User: How can a small helical binder grip a patch of strands and loops where aromatic rings sit among polar side chains, covering the greasy parts without stranding the polar ones? The target is a Rieske (2Fe-2S) protein from Paenibacillaceae.

Target: MEPYEFGEETAFPSLPAEVTIRGEDYYLTKDGDQYALLSRICPHAGGTVRLHGQSLFCPIHFWSFDVKTGECTSMPDYCLDKIAVVVKDGRLLAQF

Starting minibinder, 93 residues: SLRERLERAKELMLKAAEELEDEELRELLKKVAEEFARGGDYNIYLGKILAKSGYDDELIDLQLEFTRAIAKEDFRRAVRAFKRMVEVINANQ

Advisor: It has to match both shape and hydrogen bonding, here mainly with its third and fourth helices. All the structures and binding outcomes I describe are computed, not measured. Each trial builds on the best design so far and is compared with it; only improvements carry forward.

User: Binder Asn43 touches target Phe62 and hydrogen-bonds to Ser74, while Tyr55 and Arg68 bond to the target's Pro59 backbone and Ser55. What consequence do N43R, Y55R and R68F have for binding?

Advisor: Predicted binding becomes much weaker. No reliable bound arrangement emerges, so the contacts can't tell us which change is responsible.

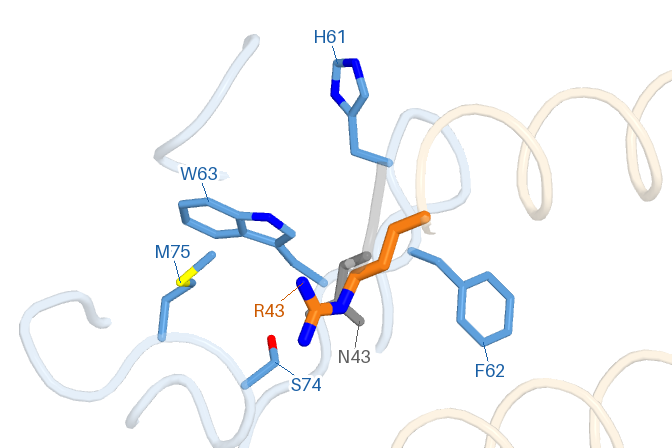
N43R near target Phe62 and Ser74, with the old side chain gray, the new one orange and target residues blue. These views use one predicted model apiece and draw its polar contacts as dashes; the discussion ignores those that don't recur across predictions.

User: What happens if we go with I44R, Q63A and T67I? Ile44 rests on target His61, Gln63 on target Phe62, and Thr67 on target Thr73 and Ser74.

Advisor: Nothing really; modelled binding is roughly unchanged, and the starting design stays. Arg44 and Ala63 keep those partners, while Ile67 meets target Phe62 and Thr73. These positions seem tolerant, though opposing effects could cancel.

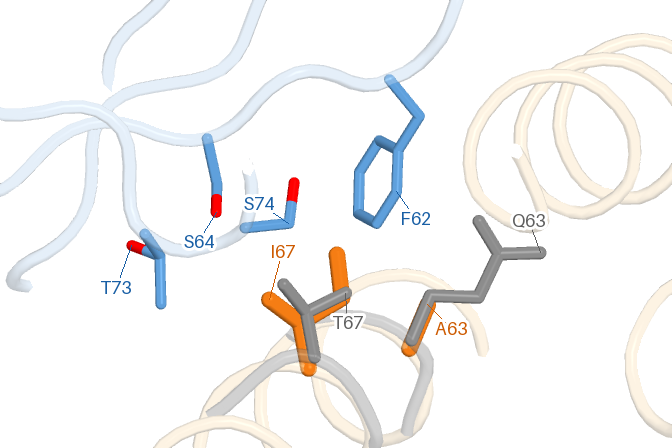
T67I and Q63A beside target Phe62, Thr73 and Ser74.

User: Binder Tyr42 grazes target Ser74, Ile44 meets target His61, and Ile60 lies against target His52 and Phe57. What's the likely effect of Y42L, I44M and I60V?

Advisor: Likely a large loss, with no dependable placement of the binder. Valine may be too short to reach those rings, but its effect isn't isolated.

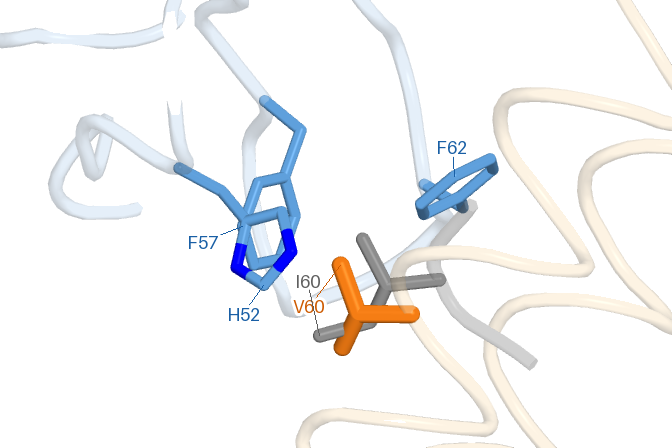
I60V with target His52, Phe57 and Phe62.

User: What would you expect from N43F, L64N and R68G? Asn43 contacts target Phe62 and Ser74, Leu64 covers target Ser55 and Phe62, and Arg68 bonds to that Ser55.

Advisor: Probably far weaker binding, and the complex is uncertain. Phenylalanine cannot replace Asn43's side-chain hydrogen bond, and asparagine is a polar substitute for leucine; either could contribute.

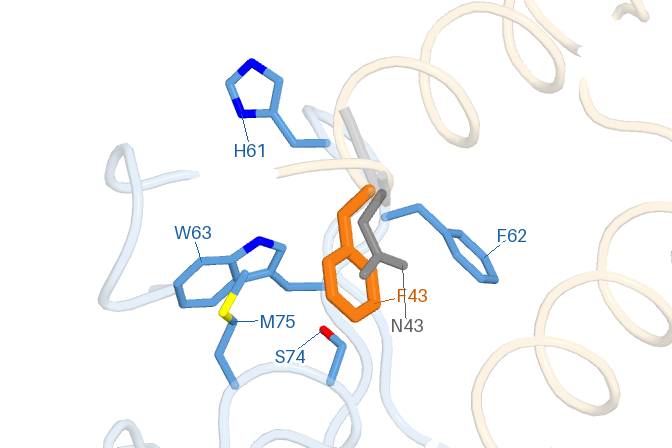
N43F laid onto the earlier pose, near target Phe62 and Ser74.

User: Binder Gly47 lightly brushes target Ile60, His61 and Phe62, near where Asn43 and Ile44 meet the same two rings. What consequence do N43V, I44N and G47M have?

Advisor: Computed binding becomes much weaker, without a trustworthy pose. Glycine lets a helix approach closely, so methionine might crowd the target, although the other changes could also matter.

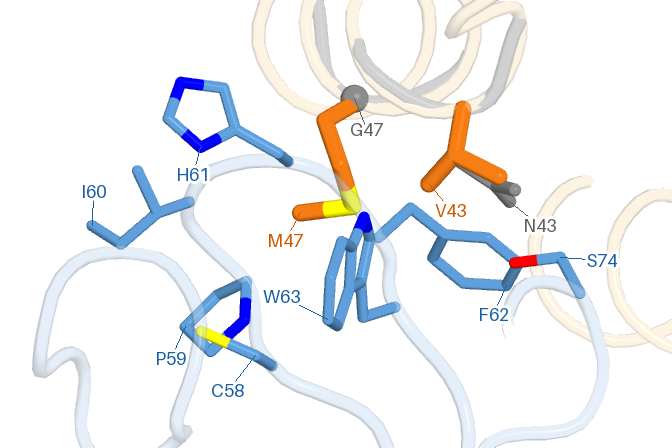
N43V and G47M overlaid on the earlier pose, by target Ile60, His61 and Phe62.

User: Binder Leu46 and Leu64 both touch target Phe62, and Tyr55 lies on target Pro59. What happens with L46Y, Y55F and L64K?

Advisor: Binding is predicted to get much weaker, and no clear docking results. A bulky ring and a charge may fit poorly where leucines covered the target's phenylalanine.

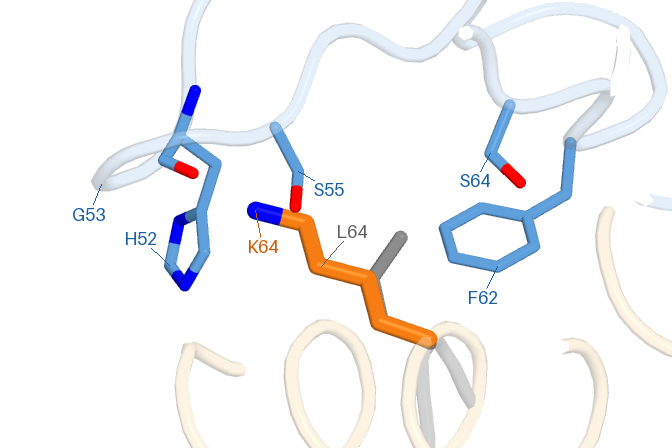
L64K placed on the earlier pose, near target His52, Ser55 and Phe62.

User: What's the likely effect of Q63M alone? Gln63 sits against target Phe62.

Advisor: Likely a gain in binding, making this the best design so far. Met63 keeps the contact, and binder Ile60 now reaches that ring too. Methionine is similar in length to glutamine but lacks its polar amide, so it plausibly covers an aromatic surface at less cost in shedding water.

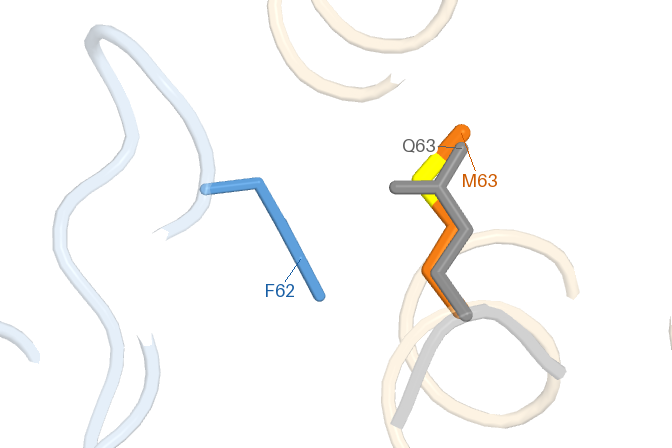
Q63M against target Phe62.

User: With Met63 kept, what would you expect from L46Q, Y55F and D61Y? Leu46 touches target Phe62, Tyr55 touches target Pro59, and Asp61 hydrogen-bonds to target His52.

Advisor: I'd expect much weaker binding. Gln46 and Phe55 keep those partners, but Tyr61 only skims the histidine. The missing hydrogen bond and a polar amide beside target Phe62 are both possible causes.

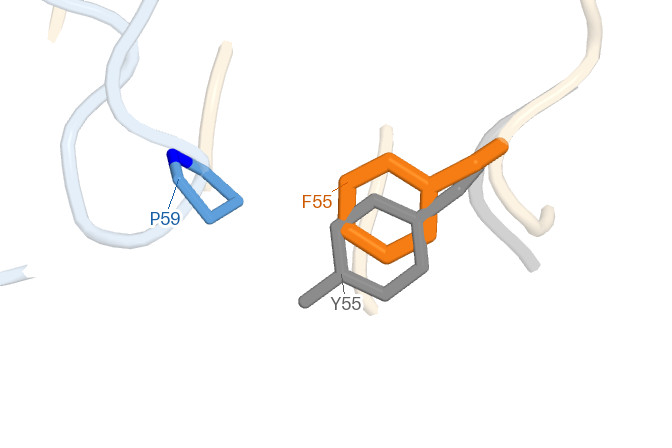
Y55F next to target Pro59.

User: Binder Asp41 now grazes target His44 and Trp63, while Asp61 and Arg68 bond to target His52 and Ser55. What consequence do D41M, D61H and R68Y have?

Advisor: Predicted binding becomes weaker. Met41 settles on target Trp63, but both hydrogen bonds disappear, as does binder Asn43's bond to target Ser74. The added packing apparently doesn't repay those losses.

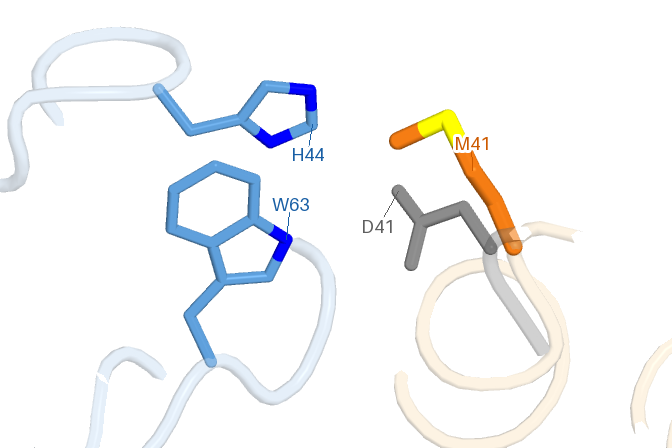
D41M with target His44 and Trp63.

User: What happens if we go with I44Y, L64M and A71Q? Ile44 meets target His61, Leu64 meets target Ser55 and Phe62, and Ala71 just reaches target Thr73.

Advisor: Modelled binding gets much weaker, with no well-defined complex. Each replacement is longer or bulkier, so crowding is possible, but no contacts confirm it.

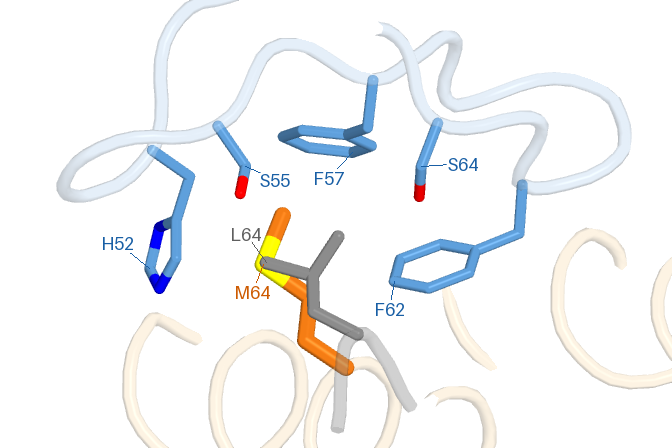
L64M among target His52, Ser55 and Phe62.

User: Binder Asp57 leans on target His52, whereas Asp41 and Ala71 make only glancing contact. What's the likely effect of D41T, D57S and A71G?

Advisor: Likely a large loss. The binder's position is unresolved, leaving the cause open; glycine might loosen the fourth helix, or serine might cover the histidine less well.

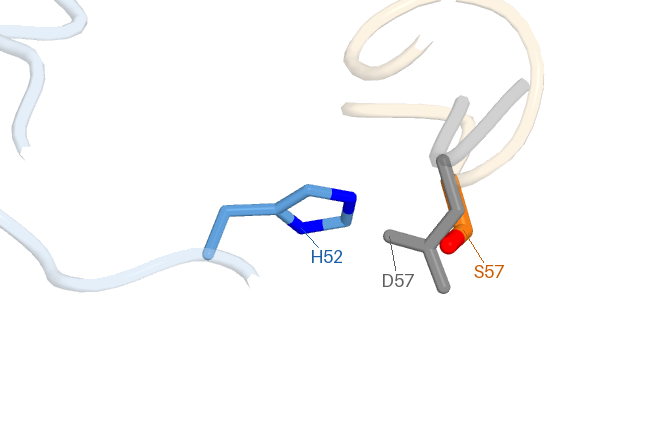
D57S beside target His52.

User: What would you expect L50K, D57E and L64R to do? Both leucines contact target Phe62, and Asp57 contacts target His52.

Advisor: Probably weaken binding greatly, with no convincing pose predicted. Burying charged groups around that ring would be costly, which may explain the loss.

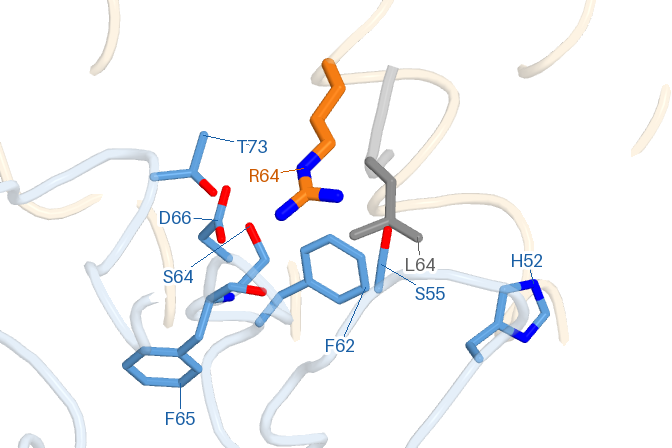
L64R superimposed on the earlier pose, near target Ser55 and Phe62.

User: Binder Ile44 touches target His61, Tyr55 target Pro59, and Thr67 target Thr73 and Ser74. What consequence do I44T, Y55E and T67V have?

Advisor: Predicted binding becomes much stronger, and all three carry forward. Thr44 stays on target His61, Glu55 forms a salt bridge with target Arg50, and Val67 meets target Phe62 and Thr73. Binder Asn43 trades packing against target Phe62 for a bond to its backbone, and binder Leu50 reaches target Pro59. The charge pair may help, as may swapping Thr67's hydroxyl for a methyl beside the ring, but their shares can't be separated.

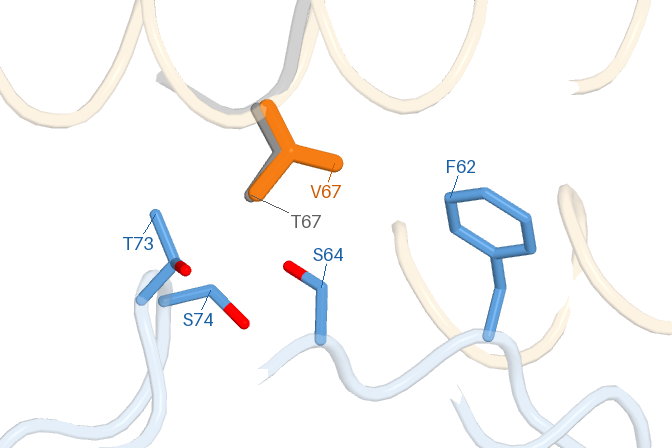
T67V with target Phe62, Thr73 and Ser74.

User: Binder Asn43 now bonds to the target's Phe62 backbone and Ser74, and touches its Trp63. What happens with N43M?

Advisor: Computed binding gets much weaker. Met43 merely rests on target Ser74; binder Ile60 and Val67 lose target Phe62, and Leu50 loses target Pro59. This single change suggests that hydrogen bonding here helps seat the surrounding hydrophobic residues.

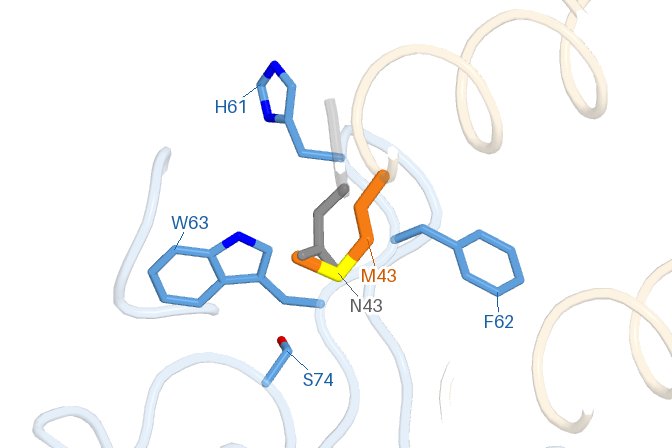
N43M near target Phe62, Trp63 and Ser74.

User: What's the likely effect of E55L, D61T and L64N? Glu55 pairs with target Arg50, Asp61 bonds to target His52, and Leu64 covers target Ser55 and Phe62.

Advisor: Likely a large loss. Thr61 preserves the hydrogen bond, but Leu55 cannot form the salt bridge, and Asn64 retains only the phenylalanine contact. Lost charge pairing and poorer hydrophobic cover are the likelier causes.

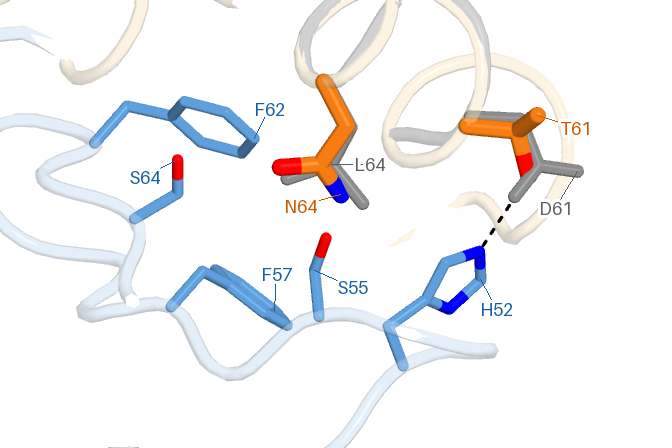
L64N and D61T by target His52, Ser55 and Phe62.

User: What would you expect from L64G alone, removing that leucine from target Ser55 and Phe62?

Advisor: I'd expect far weaker binding, and no credible complex appears. This isolates Leu64 as important, probably for its packing and perhaps for helix stability. It also fits the losses in earlier trials that replaced it.

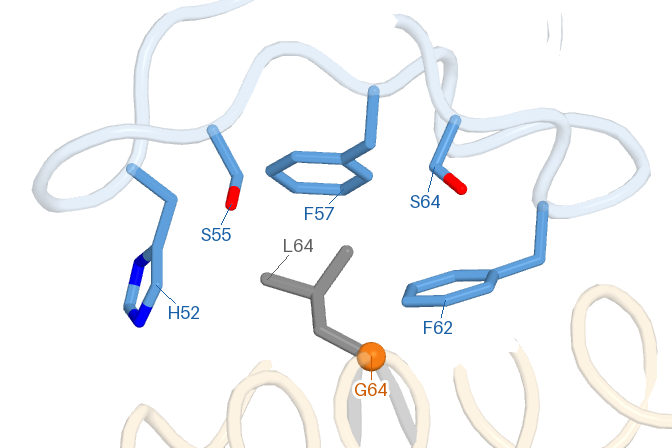
L64G mapped onto the earlier pose, with target Ser55 and Phe62.

User: Binder Asn43 bonds to target Phe62 and Ser74, Asp61 to target His52, and Arg68 to target Ser55. What consequence do N43T, D61S and R68K have?

Advisor: Modelled binding becomes stronger, giving a new best design so far. Thr43 bonds to the target's His61 backbone and touches its Phe62; Ser61 keeps the bond to target His52, which binder Asp57's backbone now also engages. Lys68 only brushes target Thr73, so the arginine's bond seems dispensable here. Small polar groups may allow closer seating, though no single change can be credited.

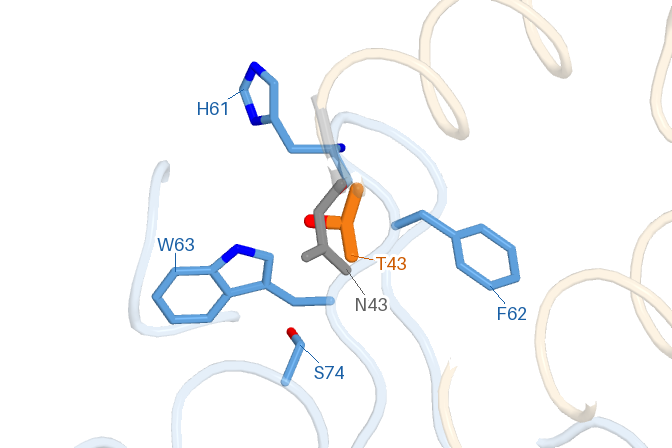
N43T beside target His61, Phe62 and Ser74.

User: Binder Met63 lies against target Phe62. What happens if we go with M63W?

Advisor: Predicted binding gets much weaker, and the binder finds no settled position. Alanine, glutamine and methionine all fit here, so the large, rigid indole probably exceeds the available space.

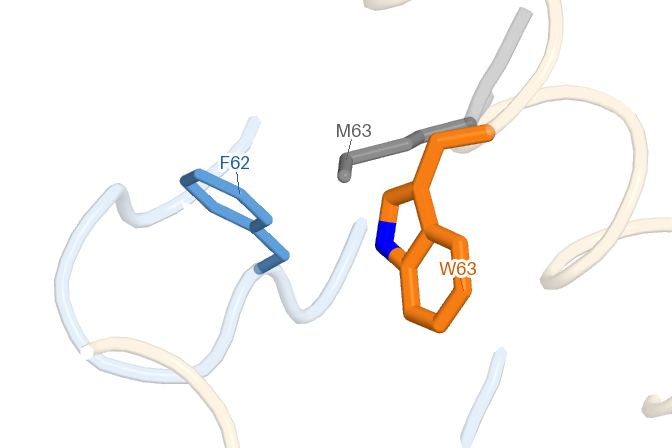
M63W next to target Phe62.

User: Binder Leu50, Ile60 and Leu64 all touch target Phe62, and between them its His52, Ser55, Phe57 and Pro59. What's the likely effect of L50M, I60N and L64M?

Advisor: Likely a large loss, with the binder docking differently. Met50 moves to target His61, Asn60 bonds to the target's backbone at Pro59 and Ile60, and Met64 meets target Phe57, Pro59 and Phe62. The branched hydrophobic residues may together fix the original alignment.

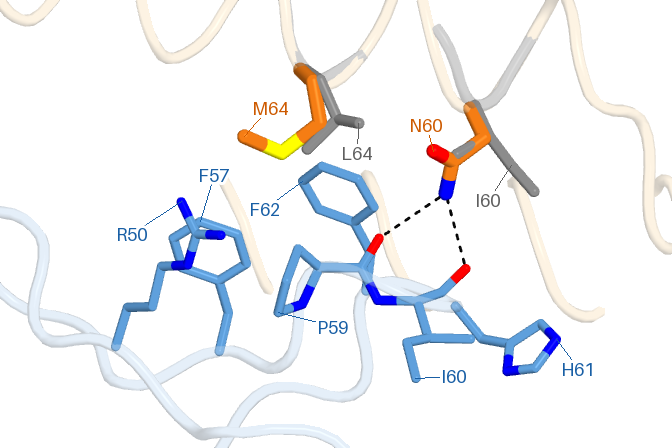
L64M and I60N near target Phe57, Pro59 and Phe62, with the old binder laid onto the new pose.

User: Which design is best overall?

Advisor: The one combining Q63M, I44T, Y55E, T67V, N43T, D61S and R68K. It is predicted to bind far better than the start, with a confidently modelled interface.

Its sequence is: SLRERLERAKELMLKAAEELEDEELRELLKKVAEEFARGGDYTTYLGKILAKSGEDDELISLMLEFVKAIAKEDFRRAVRAFKRMVEVINANQ

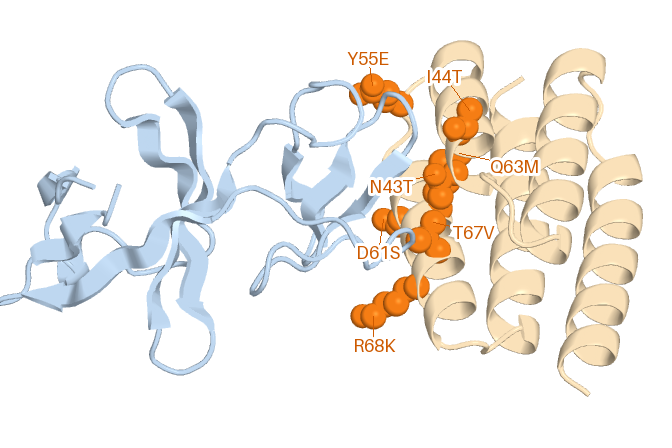
The final complex, with the target pale blue, the binder pale orange and side chains that differ from the start as orange spheres.

User: What does this target want from a binder?

Advisor: The predictions favor a fitted hydrophobic pocket around target Phe62, made from binder Leu46, Leu50, Ile60, Met63, Leu64 and Val67. Single changes support methionine at 63 and leucine at 64 most directly.

Around that pocket, they favor a small hydrogen-bonding residue at binder position 43, threonine or asparagine, that can reach the target's backbone. Binder Thr44 against target His61, Glu55 opposite target Arg50, and Asp57 and Ser61 beside target His52 complete the rim, though the evidence for those comes from grouped changes.

They disfavor methionine at 43, tryptophan at 63 and glycine at 64. Less directly, they argue against charged or polar replacements for the pocket's leucines and isoleucine, bulk in place of binder Gly47, and rings at position 61.